Interviewer: How does a binder grip a helical surface where greasy side chains lie among acidic ones, when burying a charge without a partner costs energy? That is the problem posed by this site on exodeoxyribonuclease VIII from Pseudomonadota.

The target sequence is: MKNKAVRQYHLADHRNRVEAAINSLPNPGDPEAAESFAKAEGVLNTAKRYLGDELYDQFRITLDDMKPEYVG

The starting nanobody is: EVQLVESGGGLVQPGGSLTLSCAASGFKFRLLTMAWYRQAPGKKRELVAGINRRGSTDYMDSVKGRFTISRDNAKNSVYLQMNSLRAEDTAVYYCAAALSGRPPSLVGYPYWGQGTLVTVSS

This is the structural model for those sequences.
């Protein structure tokens, strides 16, 4: 059963995973840039149900803004 | 974890100028949206200025033309140049950061510095 402490832990954990994935991205011109970006998108997708709509949307908007630089 | 350290606050006379600085660490600074907030005694904390990763800026109306936010990605820093200071600008100024692609005025900021005091007084 859910309680507030467990939900806060899962939110913080998945927020940290998304932030780490983004912070680990190589430079947009590096050989693995597109693959690394796709991996970060996957981390966000997995985190969606834990982050809630507002935080997910913030990360989604952020990745969408970055995507042309990485995937071209 | 994003960590923010403000500096540059102090006592200044009306009409004077100050530059606030905020050094960021713990994340790729070039990706962050940065903002300055302020809080005067007895008032709500309010957005003063924000700047996104692309350099687009938002300002509150009462500071437009007097304050300039800028960023230096090489120094992992955001600045607030405050000119033509008035008594009502007296407040603790806070640096804030978020990983967000929204306009700076619409961002919910999770990371905050400890603040730097600006006093505008004769």
């Amino acid at each position: 059963m859910k309680n507030k402490a467990v939900r806060q832990y899962h939110l913080a954990d998945h927020r940290n995973r998304v932030e780490a994935a983004i912070n680990s991205l190589p430079n947009p011109g590096d050989p693995e840039a597109a693959e690394s970006f796709a991996k970060a998108e996957g981390v966000l997708n997995t985190a969606k149900r834990y982050l809630g709509d507002e935080l997910y949307d913030q990360f989604r908007i952020t990745l969408d803004d970055m995507k042309p630089e990485y995937v071209g | 974890e994003v960590q923010l350290v403000e500096s540059g606050g102090g006592l200044v006379q009306p009409g004077g100028s100050l530059t606030l600085s905020c050094a960021a660490s713990g994340f790729k600074f070039r990706l962050l949206t940065m903002a300055w907030y302020r809080q005067a005694p007895g008032k709500k904390r309010e957005l003063v200025a924000g700047i996104n990763r692309r350099g687009s800026t938002d300002y509150m109306d009462s500071v437009k033309g007097r304050f300039t936010i800028s960023r230096d990605n090489a120094k992992n820093s955001v600045y607030l140049q405050m000119n033509s200071l008035r008594a009502e600008d007296t407040a603790v100024y806070y640096c804030a950061a978020a990983l967000s692609g929204r306009p700076p005025s619409l961002v919910g900021y999770p990371y905050w510095g400890q603040g730097t005091l600006v006093t505008v007084s004769s």

Designer: Every structure and binding effect here is a computational prediction, with no laboratory measurement behind it. Each design is made from the template, the best so far, and compared with it. Numbering is sequential along each chain, without an antibody scheme.

Interviewer: What happens with alanine in place of Val107, in the binder's CDR3 loop?

Designer: Predicted affinity is lower. Valine only grazes target Gln58, and the variant has no reliable pose, so the contacts don't explain the loss.

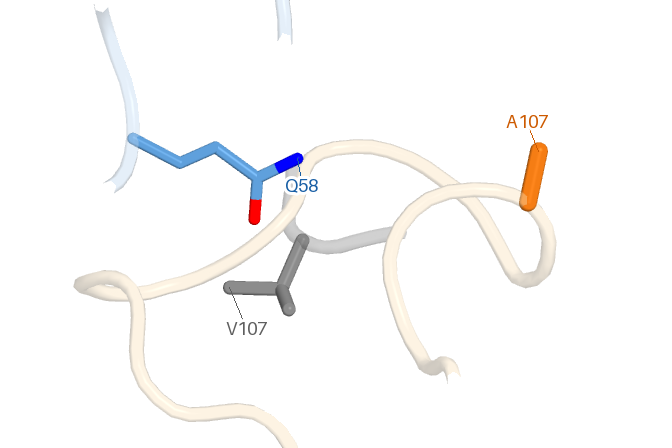
Alanine in place of Val107, overlaid on the template's pose near target Gln58, with the old side chain gray, the new orange and target residues blue. Dashes in these pictures mark polar contacts in a single prediction; a bond that most other predictions lack is treated as absent in the text.

Interviewer: And valine in place of Leu99 with leucine in place of Tyr111, both in CDR3?

Designer: The calculation disfavors the pair. Leu99 rests against target Ile22, Phe59 and Thr62, while Tyr111 hydrogen-bonds to target Glu19. The new contacts are uncertain, and either shorter reach or the missing hydroxyl could be responsible.

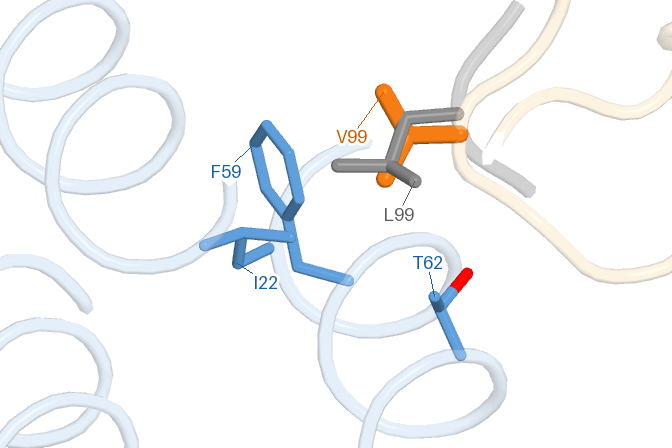
Valine in place of Leu99, with target Ile22, Phe59 and Thr62.

Interviewer: What about lysine in place of Leu31, in CDR1?

Designer: It is predicted to be damaging. Leucine lies against target Met66. Lysine cannot be placed with confidence, but its charge probably suits that nonpolar neighbor poorly.

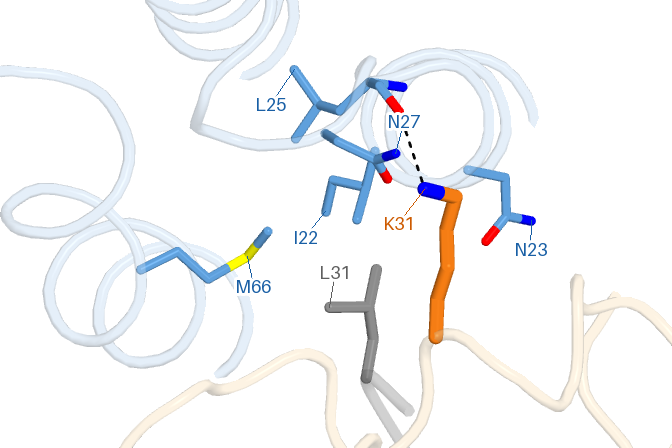
Lysine in place of Leu31, with target Ile22, Asn23 and Met66.

Interviewer: In CDR2, tyrosine in place of Arg54?

Designer: The modelled interface deteriorates. Arginine forms salt bridges with target Asp65 and Glu69 and hydrogen-bonds to the Asp65 backbone. No dependable pose emerges with tyrosine, plausibly because it offers these acids no positive charge.

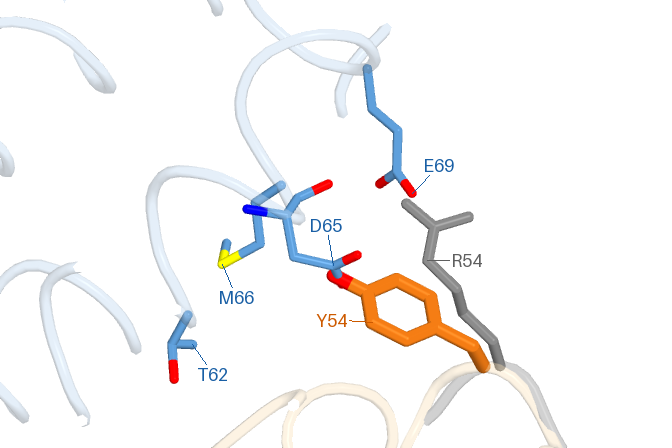
Tyrosine in place of Arg54, overlaid on the template's pose near target Asp65 and Glu69.

Interviewer: And tryptophan in place of Arg54?

Designer: That is computed to be unfavorable too, with the binding geometry unresolved. Tryptophan can donate a hydrogen bond, but a neutral ring cannot replace salt bridges.

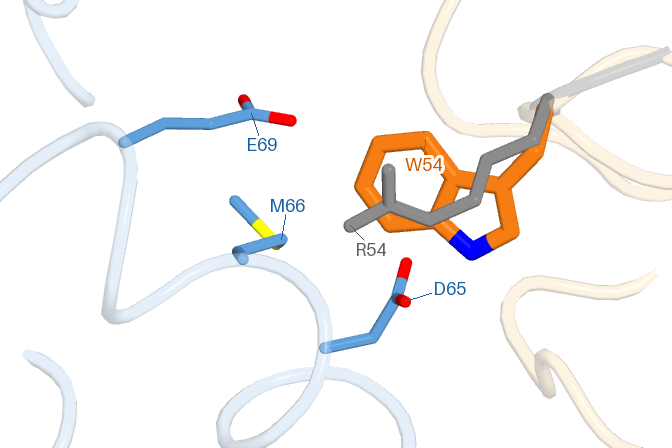
Tryptophan in place of Arg54, overlaid on the template's pose near target Asp65, Met66 and Glu69.

Interviewer: Suppose lysine in place of Leu31 accompanies tryptophan in place of Arg54?

Designer: Predicted affinity is lower, and the pose is uncertain. Net charge is preserved, but that presumably restores neither leucine's fit against target Met66 nor arginine's pairing with the acids.

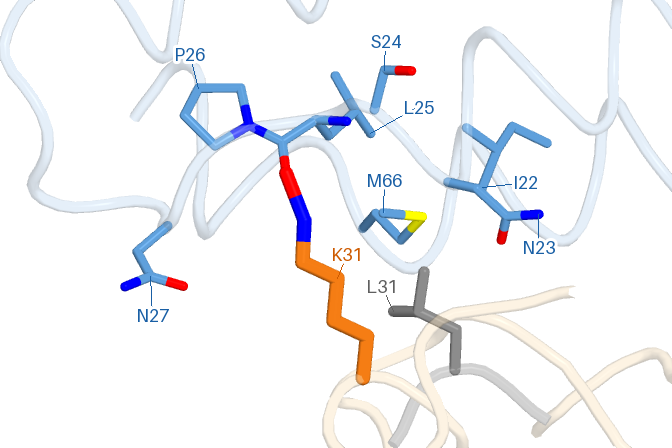
Lysine in place of Leu31 in the double mutant, with target Ile22, Asn23 and Met66.

Interviewer: What does leucine in place of Arg102 do in CDR3?

Designer: It is predicted to be tolerated, ranking about level, so the template stays. A salt bridge to target Glu54 disappears and contact with target Ile61 becomes faint. Binder Arg30 gains a hydrogen bond to the backbone of target Pro26, which may compensate.

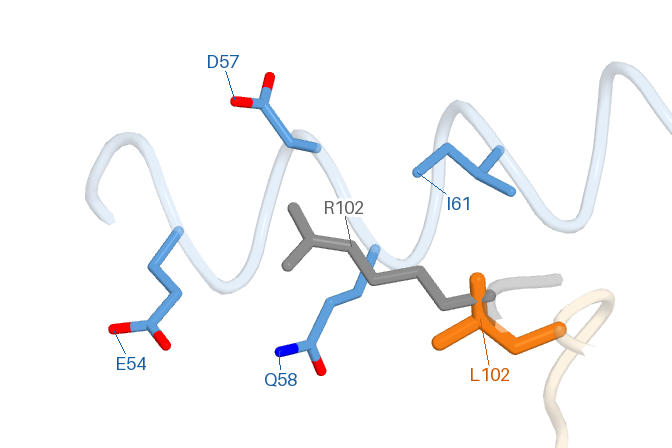
Leucine in place of Arg102, with target Glu54 and Ile61.

Interviewer: How about valine in place of Phe27, in CDR1?

Designer: It is disfavored by the calculation. The ring lies across target Glu19, Ile22 and Asn23. Valine may be too small to cover them, though there is no trustworthy pose to show it.

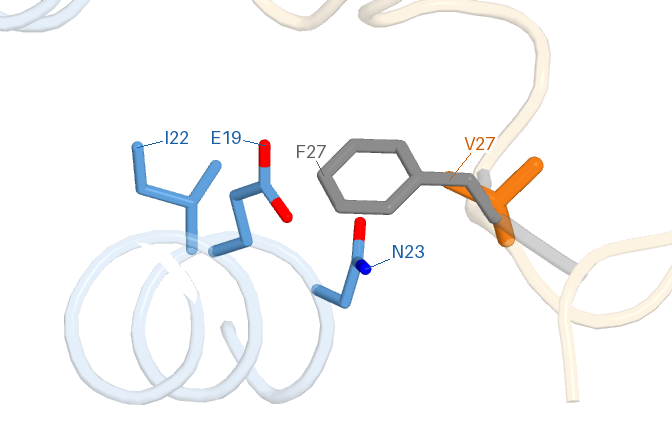
Valine in place of Phe27, with target Glu19, Ile22 and Asn23.

Interviewer: Tyrosine in place of Arg53 in CDR2, plus glutamate in place of Pro110 in CDR3?

Designer: Together they are predicted to be damaging. Arg53 pairs with target Asp65 and Glu69 and leans on Met66, while Pro110 meets target Arg15. Lost charge pairing is a plausible cause, but the new contacts are unknown and neither mutation is isolated.

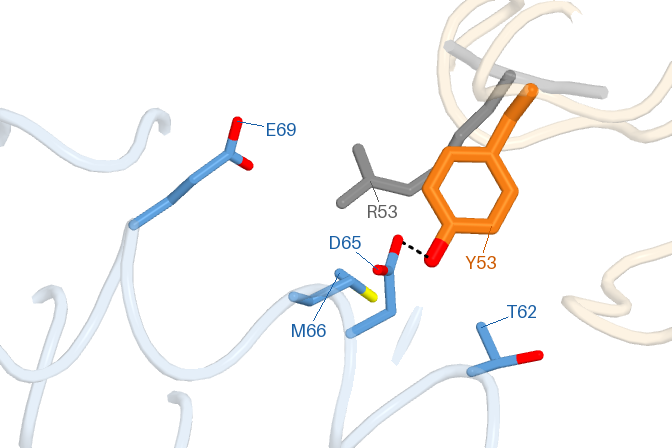
Tyrosine in place of Arg53, with target Asp65, Met66 and Glu69.

Interviewer: Tyrosine in place of Leu32 in CDR1, plus serine in place of Gly101 in CDR3?

Designer: The modelled interface improves, and this design becomes the template. Leu32 has no consistent contact, whereas tyrosine hydrogen-bonds to target Glu19 and Asn23. Serine keeps glycine's backbone bond to target Thr62 and adds a hydrogen bond and packing with Asp65. Binder Leu99 now reaches target Glu19, while binder Phe27 leaves Glu19 and Asn23. Either new hydroxyl could account for the gain.

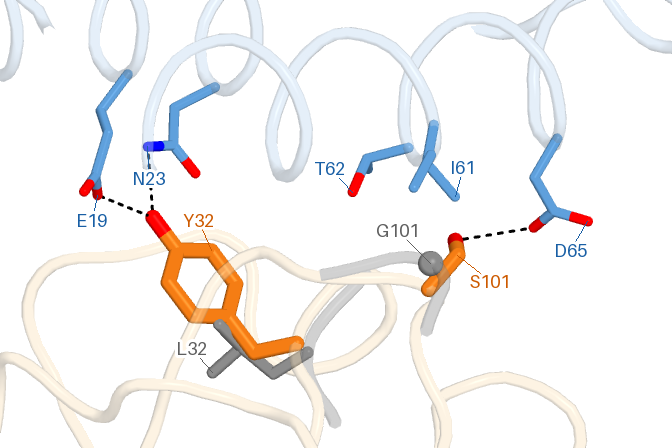
Tyrosine in place of Leu32 and serine in place of Gly101, with target Glu19, Asn23, Thr62 and Asp65.

Interviewer: On that template, glutamine in place of Leu99?

Designer: Predicted affinity is far lower. Leucine sits among target Glu19, Ile22, Phe59 and Thr62. The variant finds no convincing pose, probably because a polar amide is costly to bury in this largely nonpolar patch.

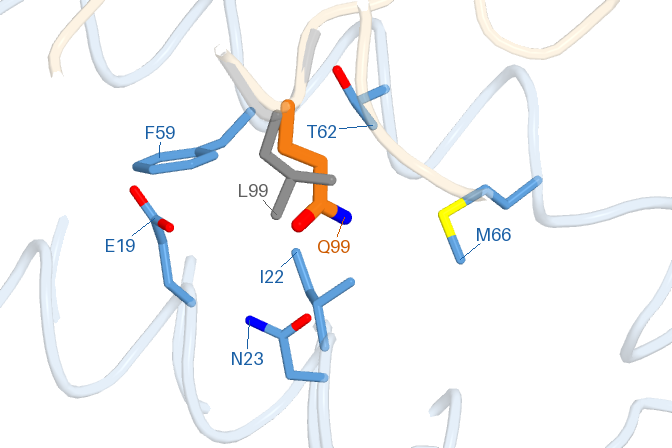
Glutamine in place of Leu99, overlaid on the template's pose near target Glu19, Ile22, Phe59 and Thr62.

Interviewer: And proline in place of Leu99?

Designer: It is computed to be strongly unfavorable, again without a settled pose. Although nonpolar, proline likely cannot fill the same patch, and it may distort the loop.

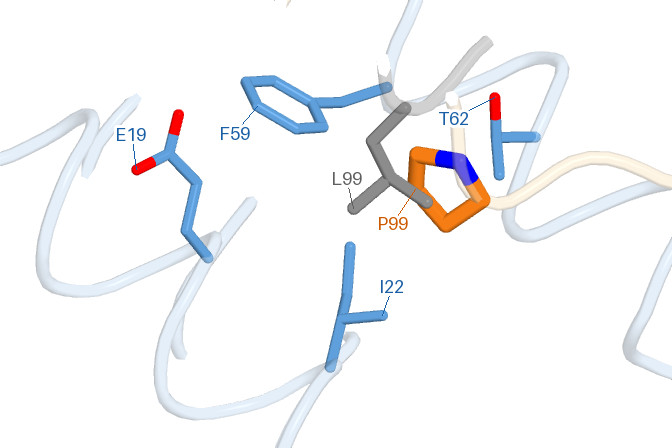
Proline in place of Leu99, with target Glu19, Ile22, Phe59 and Thr62.

Interviewer: What does alanine in place of Val107 do on this template?

Designer: Here it is predicted to be advantageous, and it is carried forward. Where valine brushes target Gln58, alanine's backbone hydrogen-bonds to target Arg15. The backbones of binder Leu99 and Ser100 gain bonds to target Thr62, and binder Pro104 settles against Gln58, while binder Ser101 loses its bonds to Thr62 and Asp65. The loop seems to reseat itself. Since this mutation is disfavored in the starting design, its benefit appears to depend on binder Tyr32, Ser101 or both.

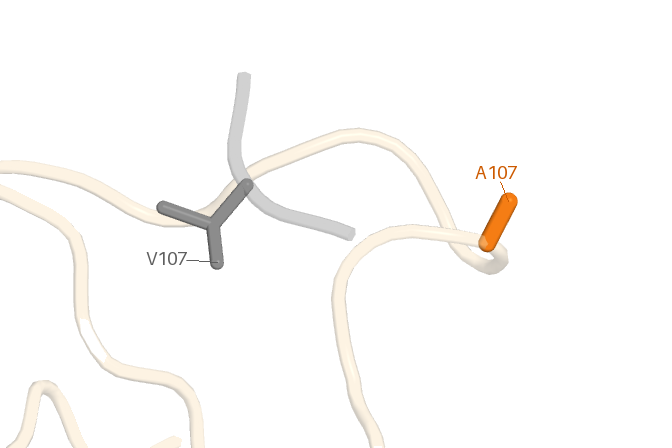
Alanine in place of Val107, with the previous binder overlaid on the new pose.

Interviewer: What about lysine in place of Arg54?

Designer: The calculation favors it, so it joins the template. Lysine keeps the salt bridge to target Asp65, but gives up arginine's other contacts there and the bridge to Glu69. The contacts don't explain the gain, though comparison with the aromatic replacements suggests that positive charge matters.

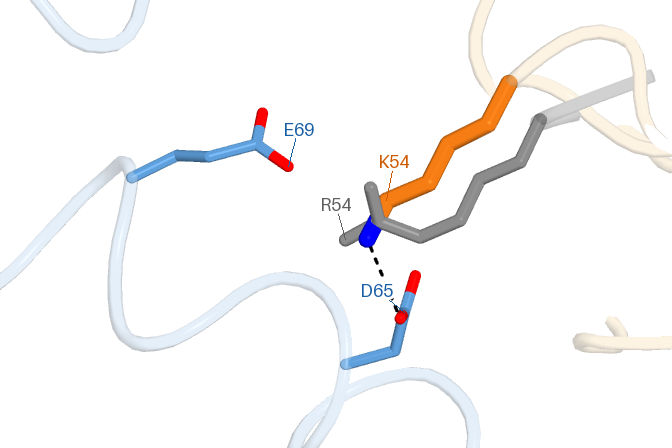
Lysine in place of Arg54, with target Asp65 and Glu69.

Interviewer: And leucine in place of Ser101?

Designer: The modelled interface deteriorates sharply. Serine only skims target Ile61 and Thr62. Leucine presses against Ile61 and Asp65 and bonds to Thr62 through its backbone, and binder Tyr111 gains a bond to target Glu19. However, binder Lys28, Leu99 and Ser100 lose hydrogen bonds to target Asn23, Gln58 and Thr62, respectively. The added bulk may buy local contact by displacing the loops.

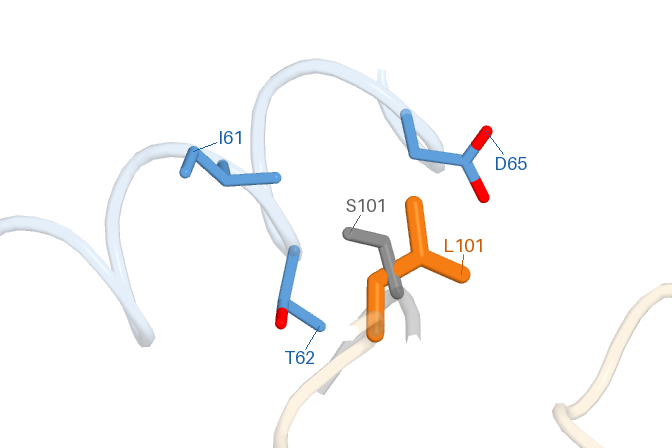
Leucine in place of Ser101, with target Ile61, Thr62 and Asp65.

Interviewer: Asparagine in place of Leu99, with histidine in place of Pro104?

Designer: That design is strongly disfavored by the calculation and cannot be positioned reliably. In the template, Leu99 covers target Ile22 and Phe59, and Pro104 meets target Gln58. Losing leucine fits the earlier pattern, but histidine may contribute.

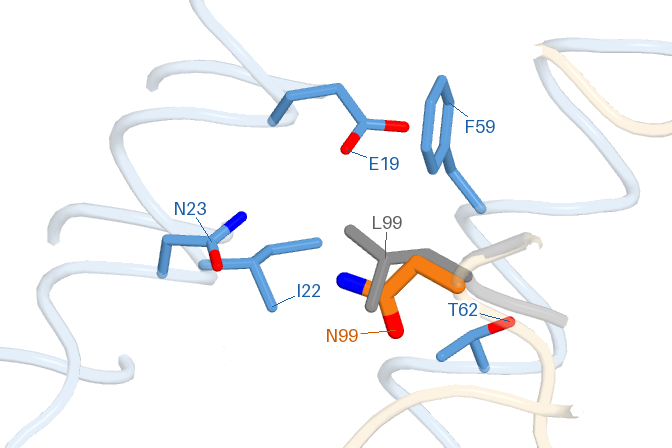
Asparagine in place of Leu99, overlaid on the template's pose near target Ile22, Phe59 and Thr62.

Interviewer: Which design comes out best overall?

Designer: The one carrying Tyr32, Lys54, Ser101 and Ala107. Its predicted affinity is far higher than the starting design's, and its interface is modelled with confidence.

Its sequence is: EVQLVESGGGLVQPGGSLTLSCAASGFKFRLYTMAWYRQAPGKKRELVAGINRKGSTDYMDSVKGRFTISRDNAKNSVYLQMNSLRAEDTAVYYCAAALSSRPPSLAGYPYWGQGTLVTVSS

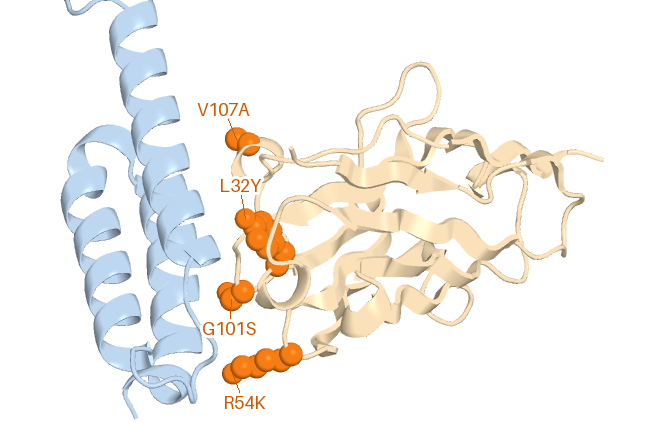
The final complex, with the target pale blue, the binder pale orange and side chains that differ from the start as orange spheres.

Interviewer: So what does this target want from a binder?

Designer: The predictions favor a nonpolar center, with binder Leu99 against target Ile22 and Phe59, and binder Leu31 against target Met66. Beside it, they favor positive side chains at binder positions 53 and 54, facing the target's Asp65 and Glu69 patch, with lysine preferred at 54. Binder Tyr32, favored together with Ser101, supplies hydrogen bonds to target Glu19 and Asn23. With that pair present, a small alanine at 107 appears to help the CDR3 backbone bond to target Arg15 and Thr62.

The predictions argue against polar or shorter replacements for binder Leu99, lysine at 31, aromatic rings at 54, leucine's bulk at 101 and, at least in the starting design, shrinking Phe27.